User: How does a nanobody grip a site where hydrophobic strands lie beside an arginine-bearing loop? The target is the OmpA-like domain of the flagellar protein MotY from Vibrio parahaemolyticus.

Target: YSFEDIAFTILHYERQGDQLTKASKKRLAQIADYVRHNQDIDLVLVATYTDSTDGKSESQSLSERRAESLRTYFESLGLPEDRIQVQGYGKRRPIADNGTPIGKDKNRRVVISLGRTQ

Starting nanobody: QVQLVETGGGLVQPGGSLRLSCTASGFTFHIYDMNWVRQAPGKGLEWLSGIGRELGFTSYADSVKGRFTISRDNAKNTLYLQMNSLQPDDTAVYFCARPAGYFAEDPYTGLAYWGQGTQVTVSS

In silico complex, binder last:
């Protein structure tokens, strides 16, 4: 992978349960492998989002738990805590129509961004 | 030294179109949300549009929704605003802006770095 291929990734959650899709789990592992093998990566940013199914408070709590789970995942791979920043957004910042199942699928997401000092 | 430079402004007739560009330097462009803001003569700042570091997230003020389109090209460190169906009320100086941090609560809070602006004038 080039940096441009991996620096920005959107992952999606399954409709039921609290798991990333199978394709997203595979992609997450690729991101982790890239970060472990590239020392110039000095920042991992994780933003998590829900669809509009739950209320504001419940959605915020869910996204925060998802964000912290991903922080723990990256830390377990040896990334320093100060190189990982996470934020749960709840149901804010939708990118698709929450009135459709497909739109909800797109909104149930994680955005992972990699930074490097040049 | 964060720098943002807007170009593409000018004089246009009502109903016309313009495309603004904002070239960024001095920071890692692709990890920040980016925004367009304008200031009409004698008025305060009006937030117009934001685009997340994720290209699918865009938001618009009601005053420009459906007429303006924000986009970005991370390879060129450039933010764009396509403005269609321009009206005299759209006459303003247009600025691109970047938040202070990586995680904004919404697209119009915490804008810390600004360009010099580009003038757009819509007149017969």
């Amino acid at each position: 992978y080039s940096f441009e291929d991996i620096a920005f990734t959107i992952l999606h959650y399954e409709r039921q349960g609290d798991q990333l899709t199978k394709a997203s789990k595979k992609r997450l592992a690729q991101i982790a492998d890239y970060v472990r093998h590239n020392q110039d990566i000095d920042l991992v940013l994780v933003a998590t989002y829900t669809d509009s199914t739950d209320g504001k408070s419940e959605s915020q709590s869910l996204s925060e738990r998802r964000a912290e789970s991903l922080r723990t995942y990256f830390e377990s791979l040896g990334l320093p805590e100060d190189r990982i920043q996470v934020q749960g957004y709840g149901k804010r910042r939708p990118i698709a129509d929450n009135g459709t199942p497909i739109g909800k699928d797109k909104n149930r997401r994680v955005v992972i961004s990699l930074g490097r000092t040049q | 030294q964060v720098q943002l430079v807007e170009t593409g402004g000018g004089l246009v007739q009502p109903g016309g179109s313009l495309r603004l560009s904002c070239t960024a330097s001095g920071f890692t462009f692709h990890i920040y949300d980016m925004n367009w803001v304008r200031q009409a003569p004698g008025k305060g700042l009006e937030w117009l549009s934001g685009i997340g570091r994720e290209l699918g997230f865009t938001s618009y003020a009601d005053s420009v929704k459906g007429r303006f389109t924000i986009s970005r090209d991370n390879a060129k460190n450039t933010l764009y605003l396509q403005m269609n169906s321009l009206q005299p009320d759209d006459t303003a100086v247009y600025f691109c802006a970047r938040p202070a941090g990586y995680f904004a609560e919404d697209p119009y809070t915490g804008l810390a770095y600004w360009g010099q602006g580009t003038q757009v004038t819509v007149s017969s």

Expert: It has to cover nonpolar surface while accommodating positive charges close by. Every structure here is modelled, so each effect on binding is a prediction, not a measurement. Numbering runs sequentially along each chain, without an antibody scheme.

User: Binder I31, in CDR1, grazes target L43, L45 and S113 through G115. With I31->Q, is binding tightened or loosened?

Expert: Greatly loosened, by prediction, with no reliable pose. Glutamine's amide probably suits these leucine-rich strands poorly. The starting sequence remains the working design.

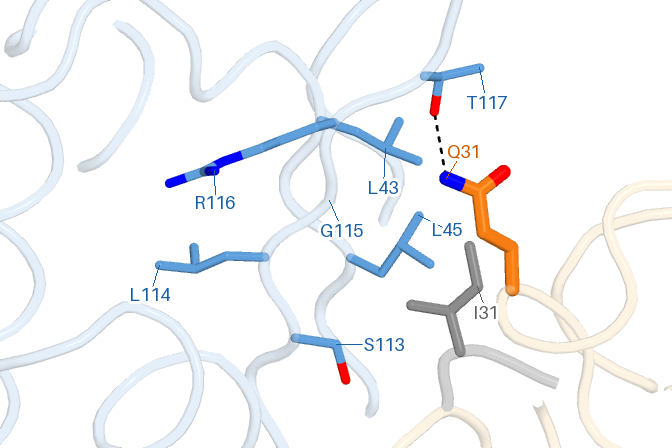
I31->Q near target L43, L45 and S113, with the old side chain gray, the new one orange and target residues blue. The close-ups each come from a single predicted structure, whose polar contacts are dashed; the text goes by what most predictions agree on, which may be fewer bonds.

User: In CDR3, F103 lies against target L45, V46, Q85 through Q87, and Y89. Is F103->H a gain, a loss or neutral?

Expert: A large predicted loss. No convincing complex forms, perhaps because the smaller, more polar ring cannot replace phenylalanine across the strands.

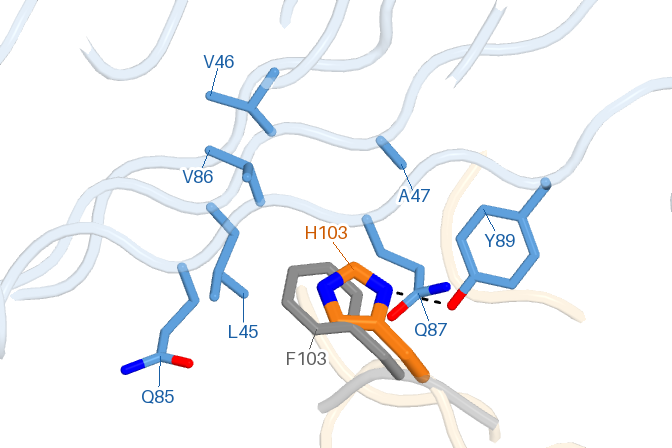
F103->H among target L45, V46, Q87 and Y89.

User: In CDR2, E54 touches target F8, I10 and V111 and forms a salt bridge with R109. Will E54->I bind worse?

Expert: Yes, far worse in the prediction, and its placement is uncertain. Isoleucine could suit the hydrophobic neighbours, but likely leaves target R109 without a partner.

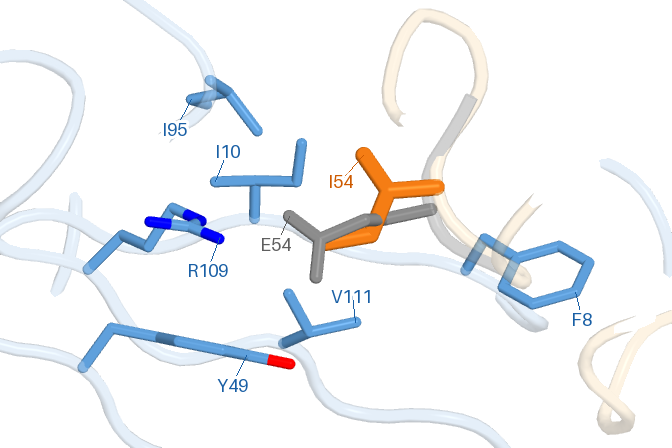
E54->I beside target F8, I10, R109 and V111.

User: Binder T28 brushes target R116, and A104's backbone hydrogen-bonds to target Y89. Do T28->I and A104->Y together tighten or loosen binding?

Expert: Seemingly neither, as modelled, so both are dropped. I28 meets target G115 and R116, while Y104 keeps the backbone bond and leans on target Y89 and R93. Losses may offset this: binder H30 leaves target F3, and binder E105 loses its salt bridge to target R92.

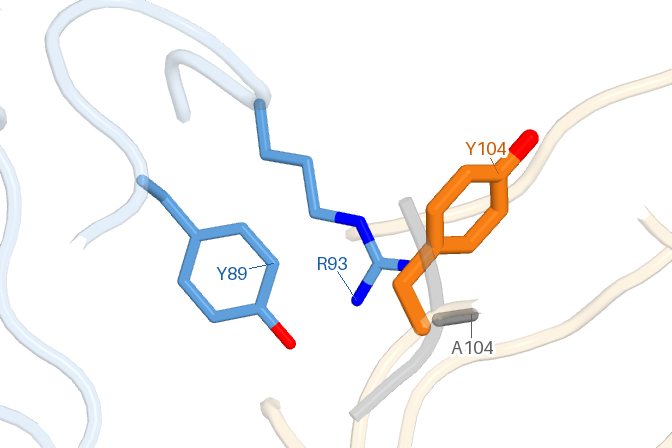
A104->Y beside target Y89 and R93.

User: Binder G56 skims target I95, and F57 rests on target R93 and I95. How would you label G56->L with F57->E?

Expert: A large predicted loss, without a dependable pose. Replacing glycine may strain CDR2, or glutamate may suit this spot poorly; the pair doesn't separate those explanations.

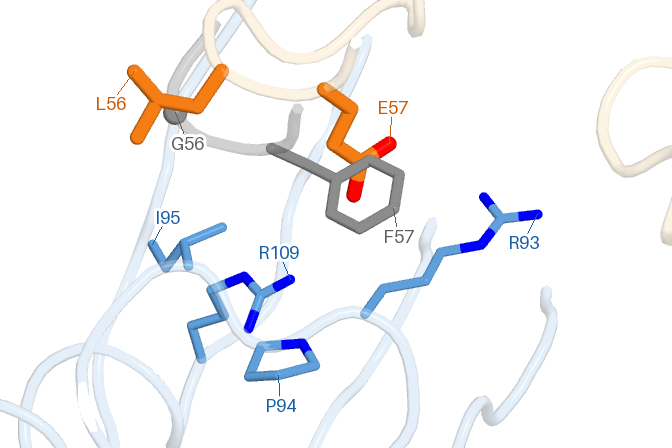
G56->L and F57->E near target R93, P94 and I95.

User: Is F57->A alone, removing that ring from target R93 and I95, going to bind worse?

Expert: No, about equally by prediction, and F57 stays. Alanine makes no lasting contact and the nanobody shifts. Binder D33 loses its salt bridge to target R93, but binder L55 reaches target F8 and binder E54 bonds to target S113, possibly compensating.

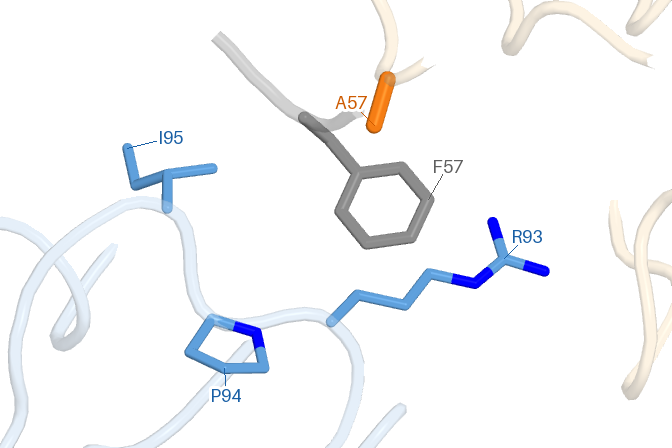
F57->A beside target R93, P94 and I95.

User: Binder E54 and E105 pair with target R109 and R92, respectively. With E54->L and E105->Y, is binding tightened or loosened?

Expert: Sharply loosened, by prediction, with no trustworthy pose. Removing both acids probably spoils the match to these arginines.

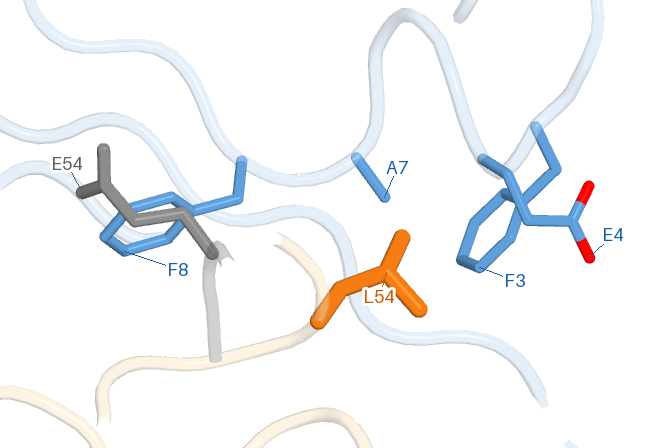
E54->L near target F3, E4, A7 and F8, with the old binder laid onto the new pose.

User: Back to binder F57, against target R93 and I95. Is F57->Y a gain, a loss or neutral?

Expert: A predicted gain, and it enters the working design. Tyrosine stays against target R93 but no longer packs with I95. Its hydroxyl may suit a partly exposed position, though the contacts don't explain the improvement.

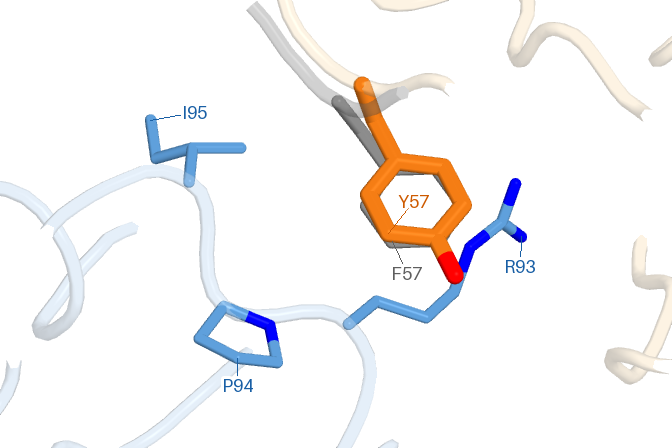
F57->Y beside target R93, P94 and I95.

User: Binder E54 now touches target F8, I10, I95 and V111 while pairing with R109. Will E54->D bind worse?

Expert: No, it is predicted to bind better, and the working design takes D54. It keeps the salt bridge and the contact with target V111. The shorter acid may hold the same charge pair with less flexibility to lose.

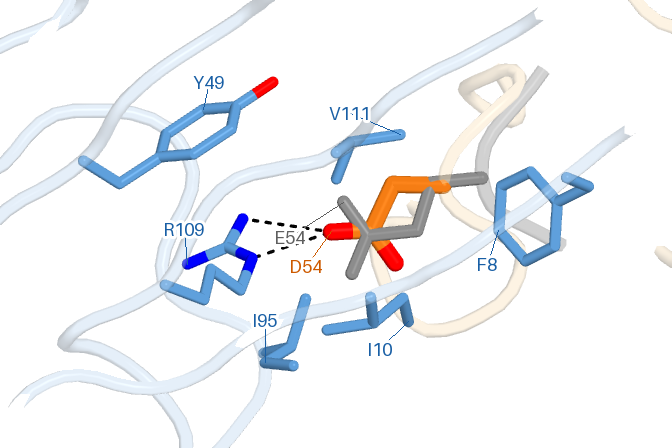
E54->D among target F8, I10, R109 and V111.

User: Binder Y57 leans on target R93. Does Y57->G tighten or loosen binding?

Expert: It loosens predicted binding greatly. Glycine only grazes target R93 through I95. Despite new contacts elsewhere, binder D54 loses target R109, and binder H30 loses target F3 and L114. Since alanine is tolerated in the earlier design, added loop flexibility may matter beyond the missing ring.

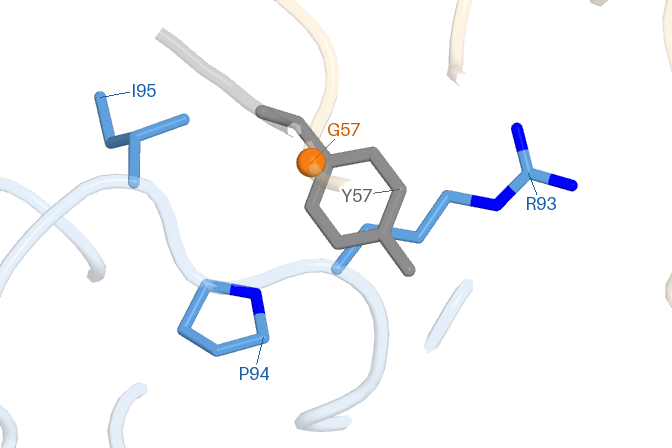
Y57->G beside target R93, P94 and I95.

User: Binder E105 forms a salt bridge with target R92. What label does E105->Y get by itself?

Expert: A predicted loss. Tyrosine hydrogen-bonds to target Q87 and lies against Y89 and R92. That apparently fails to repay the lost charge pair and binder A104's lost backbone bond to target Y89.

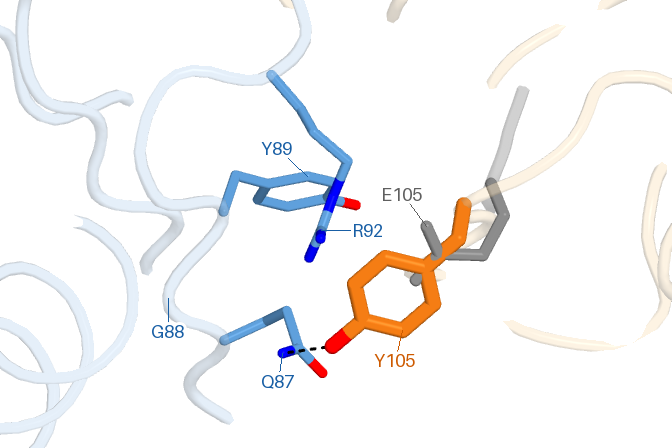
E105->Y among target Q87, Y89 and R92.

User: Binder Y57 contacts target R93, and A104's backbone bonds to target Y89 and R93. Will Y57->E with A104->D bind worse?

Expert: Yes, worse as computed. E57 gains a salt bridge to target R93, but D104 holds no steady contact. Binder I31 and R53 also leave target L45, so the added charges may draw the loops away from useful packing.

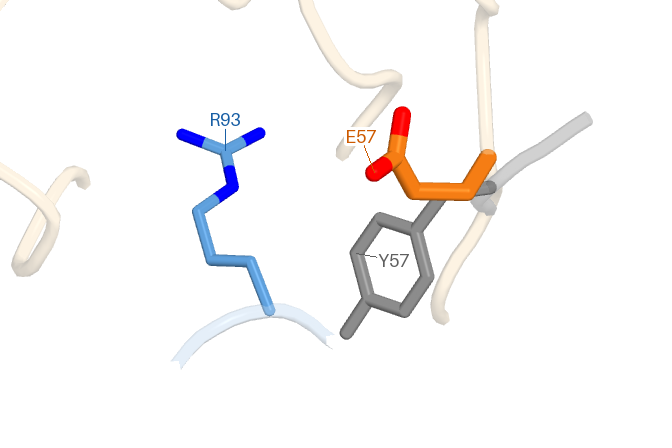
Y57->E beside target R93, with the old binder laid onto the new pose.

User: Binder I31 now rests on target L45, and A104 has those same backbone bonds. With I31->L and A104->P, is binding tightened or loosened?

Expert: Tightened, by the look of the prediction, and both join the working design. L31 touches target L45 and S113, while P104 keeps only the bond to target Y89. Leucine may fit better and proline may stiffen CDR3, but neither can be credited alone.

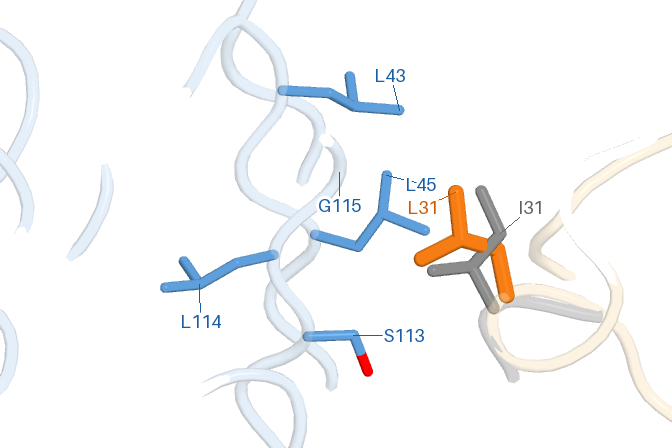
I31->L near target L43, L45 and S113.

User: Binder D33 pairs with target R93, and P104 bonds to target Y89. Gain, loss or neutral for D33->W with P104->M?

Expert: A large predicted loss. W33 lies against target R93, M104's backbone bonds to that arginine, and binder L31 and R53 lose target S113. The missing charge, added bulk or a looser CDR3 could each contribute.

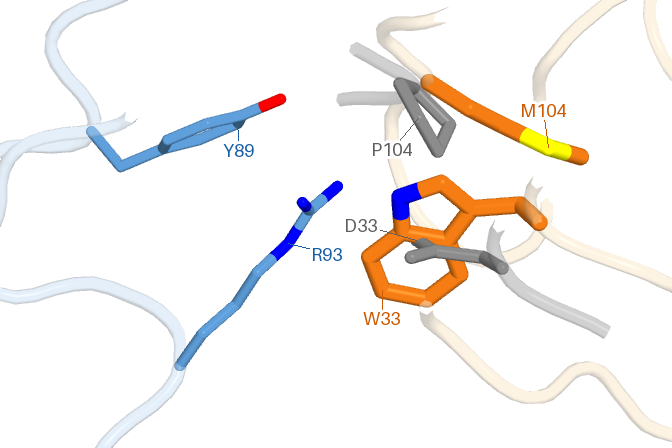
D33->W and P104->M beside target Y89 and R93.

User: Binder Y57 still rests on target R93. With L31 and P104 in place, will Y57->G bind worse?

Expert: Yes, far worse by prediction. Glycine has no stable contact, and binder D54 parts from target R109 and V111. This again suggests that position 57 helps keep CDR2 in shape.

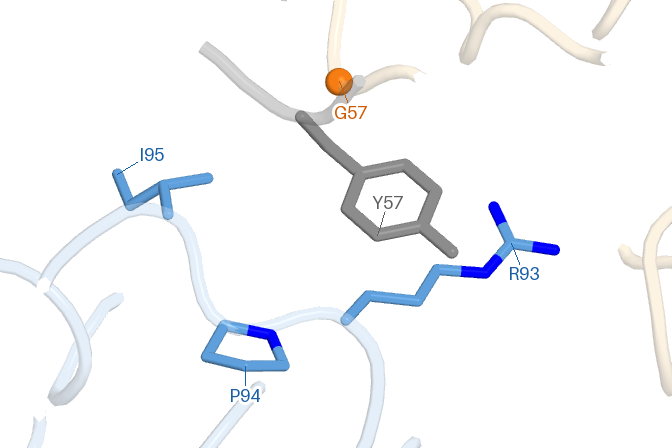
Y57->G near target R93, P94 and I95.

User: In CDR2, R53 touches target L45 and hydrogen-bonds to S113. Does R53->W tighten or loosen binding?

Expert: It loosens modelled binding greatly. Tryptophan covers target L45, A47, V111 and S113 but lacks the hydrogen bond. Its bulk may displace CDR3, since binder Y102 loses target Q85 and binder P104 loses its bond to target Y89.

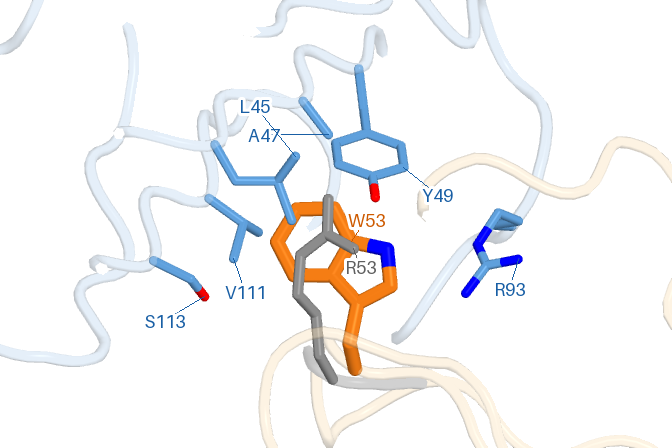
R53->W among target L45, A47, V111 and S113.

User: Binder D54 pairs with target R109 and touches V111, while R53 meets target L45 and S113. How would you label R53->W with D54->E?

Expert: A predicted loss, though milder than R53->W alone. W53 contacts target A47, V111 and S113, and E54 turns to target Y49 and R93. The longer acid may partly accommodate tryptophan, but those CDR3 contacts remain missing.

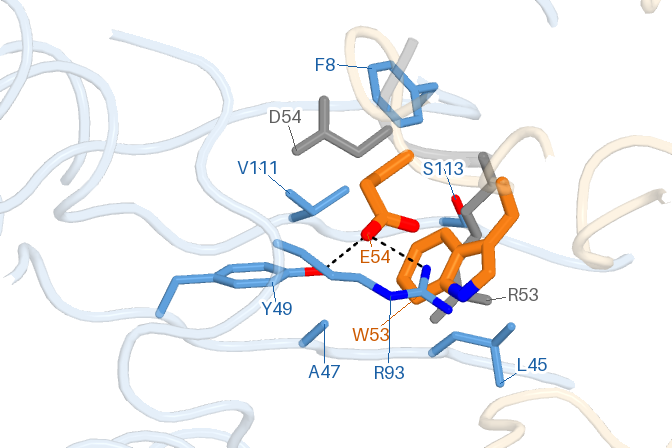
R53->W and D54->E among target A47, Y49, R93 and V111.

User: Binder H30 touches target F3 and bonds to L114's backbone, while binder F103 spans the strands around target L45 and Q87. Will H30->V with F103->G bind worse?

Expert: Yes, far worse is the prediction, with no credible pose. Valine cannot make histidine's side-chain hydrogen bond and glycine removes the ring, so both may contribute.

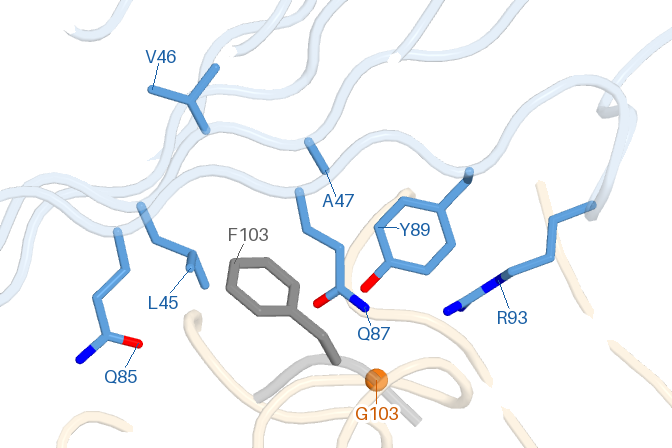
F103->G near target L45, V46, Q87 and Y89.

User: Which design comes out best overall?

Expert: The one carrying I31->L, E54->D, F57->Y and A104->P. It is predicted to bind far better than the start, with a confidently modelled interface.

Final nanobody: QVQLVETGGGLVQPGGSLRLSCTASGFTFHLYDMNWVRQAPGKGLEWLSGIGRDLGYTSYADSVKGRFTISRDNAKNTLYLQMNSLQPDDTAVYFCARPAGYFPEDPYTGLAYWGQGTQVTVSS

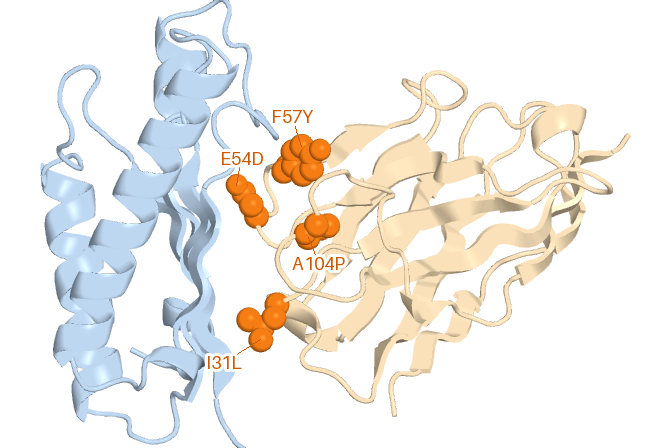
The final complex, with the target pale blue, the binder pale orange and side chains that differ from the start as orange spheres.

User: What does this target want from a binder?

Expert: On the strands, the predictions favor hydrophobic cover around target L45, supplied by binder L31 and the aromatic Y102 and F103. Hydrogen bonds accompany it: binder H30 to target L114, binder R53 to target S113, and the backbone at binder position 104 to target Y89. Proline is favored there together with L31.

Near the arginines, they favor short acids, with binder D33 facing target R93 and binder D54 facing target R109, plus a tyrosine at binder position 57. Glutamate is preferred to tyrosine at binder position 105, although its salt bridge is not among the final design's main contacts.

In the binder, they disfavor glutamine at 31, histidine at 103, a hydrophobic residue at 54, glycine at 57 and tryptophan at 53. Extra contacts from a bulky side chain tend not to help predicted binding when they come at the cost of existing salt bridges and hydrogen bonds.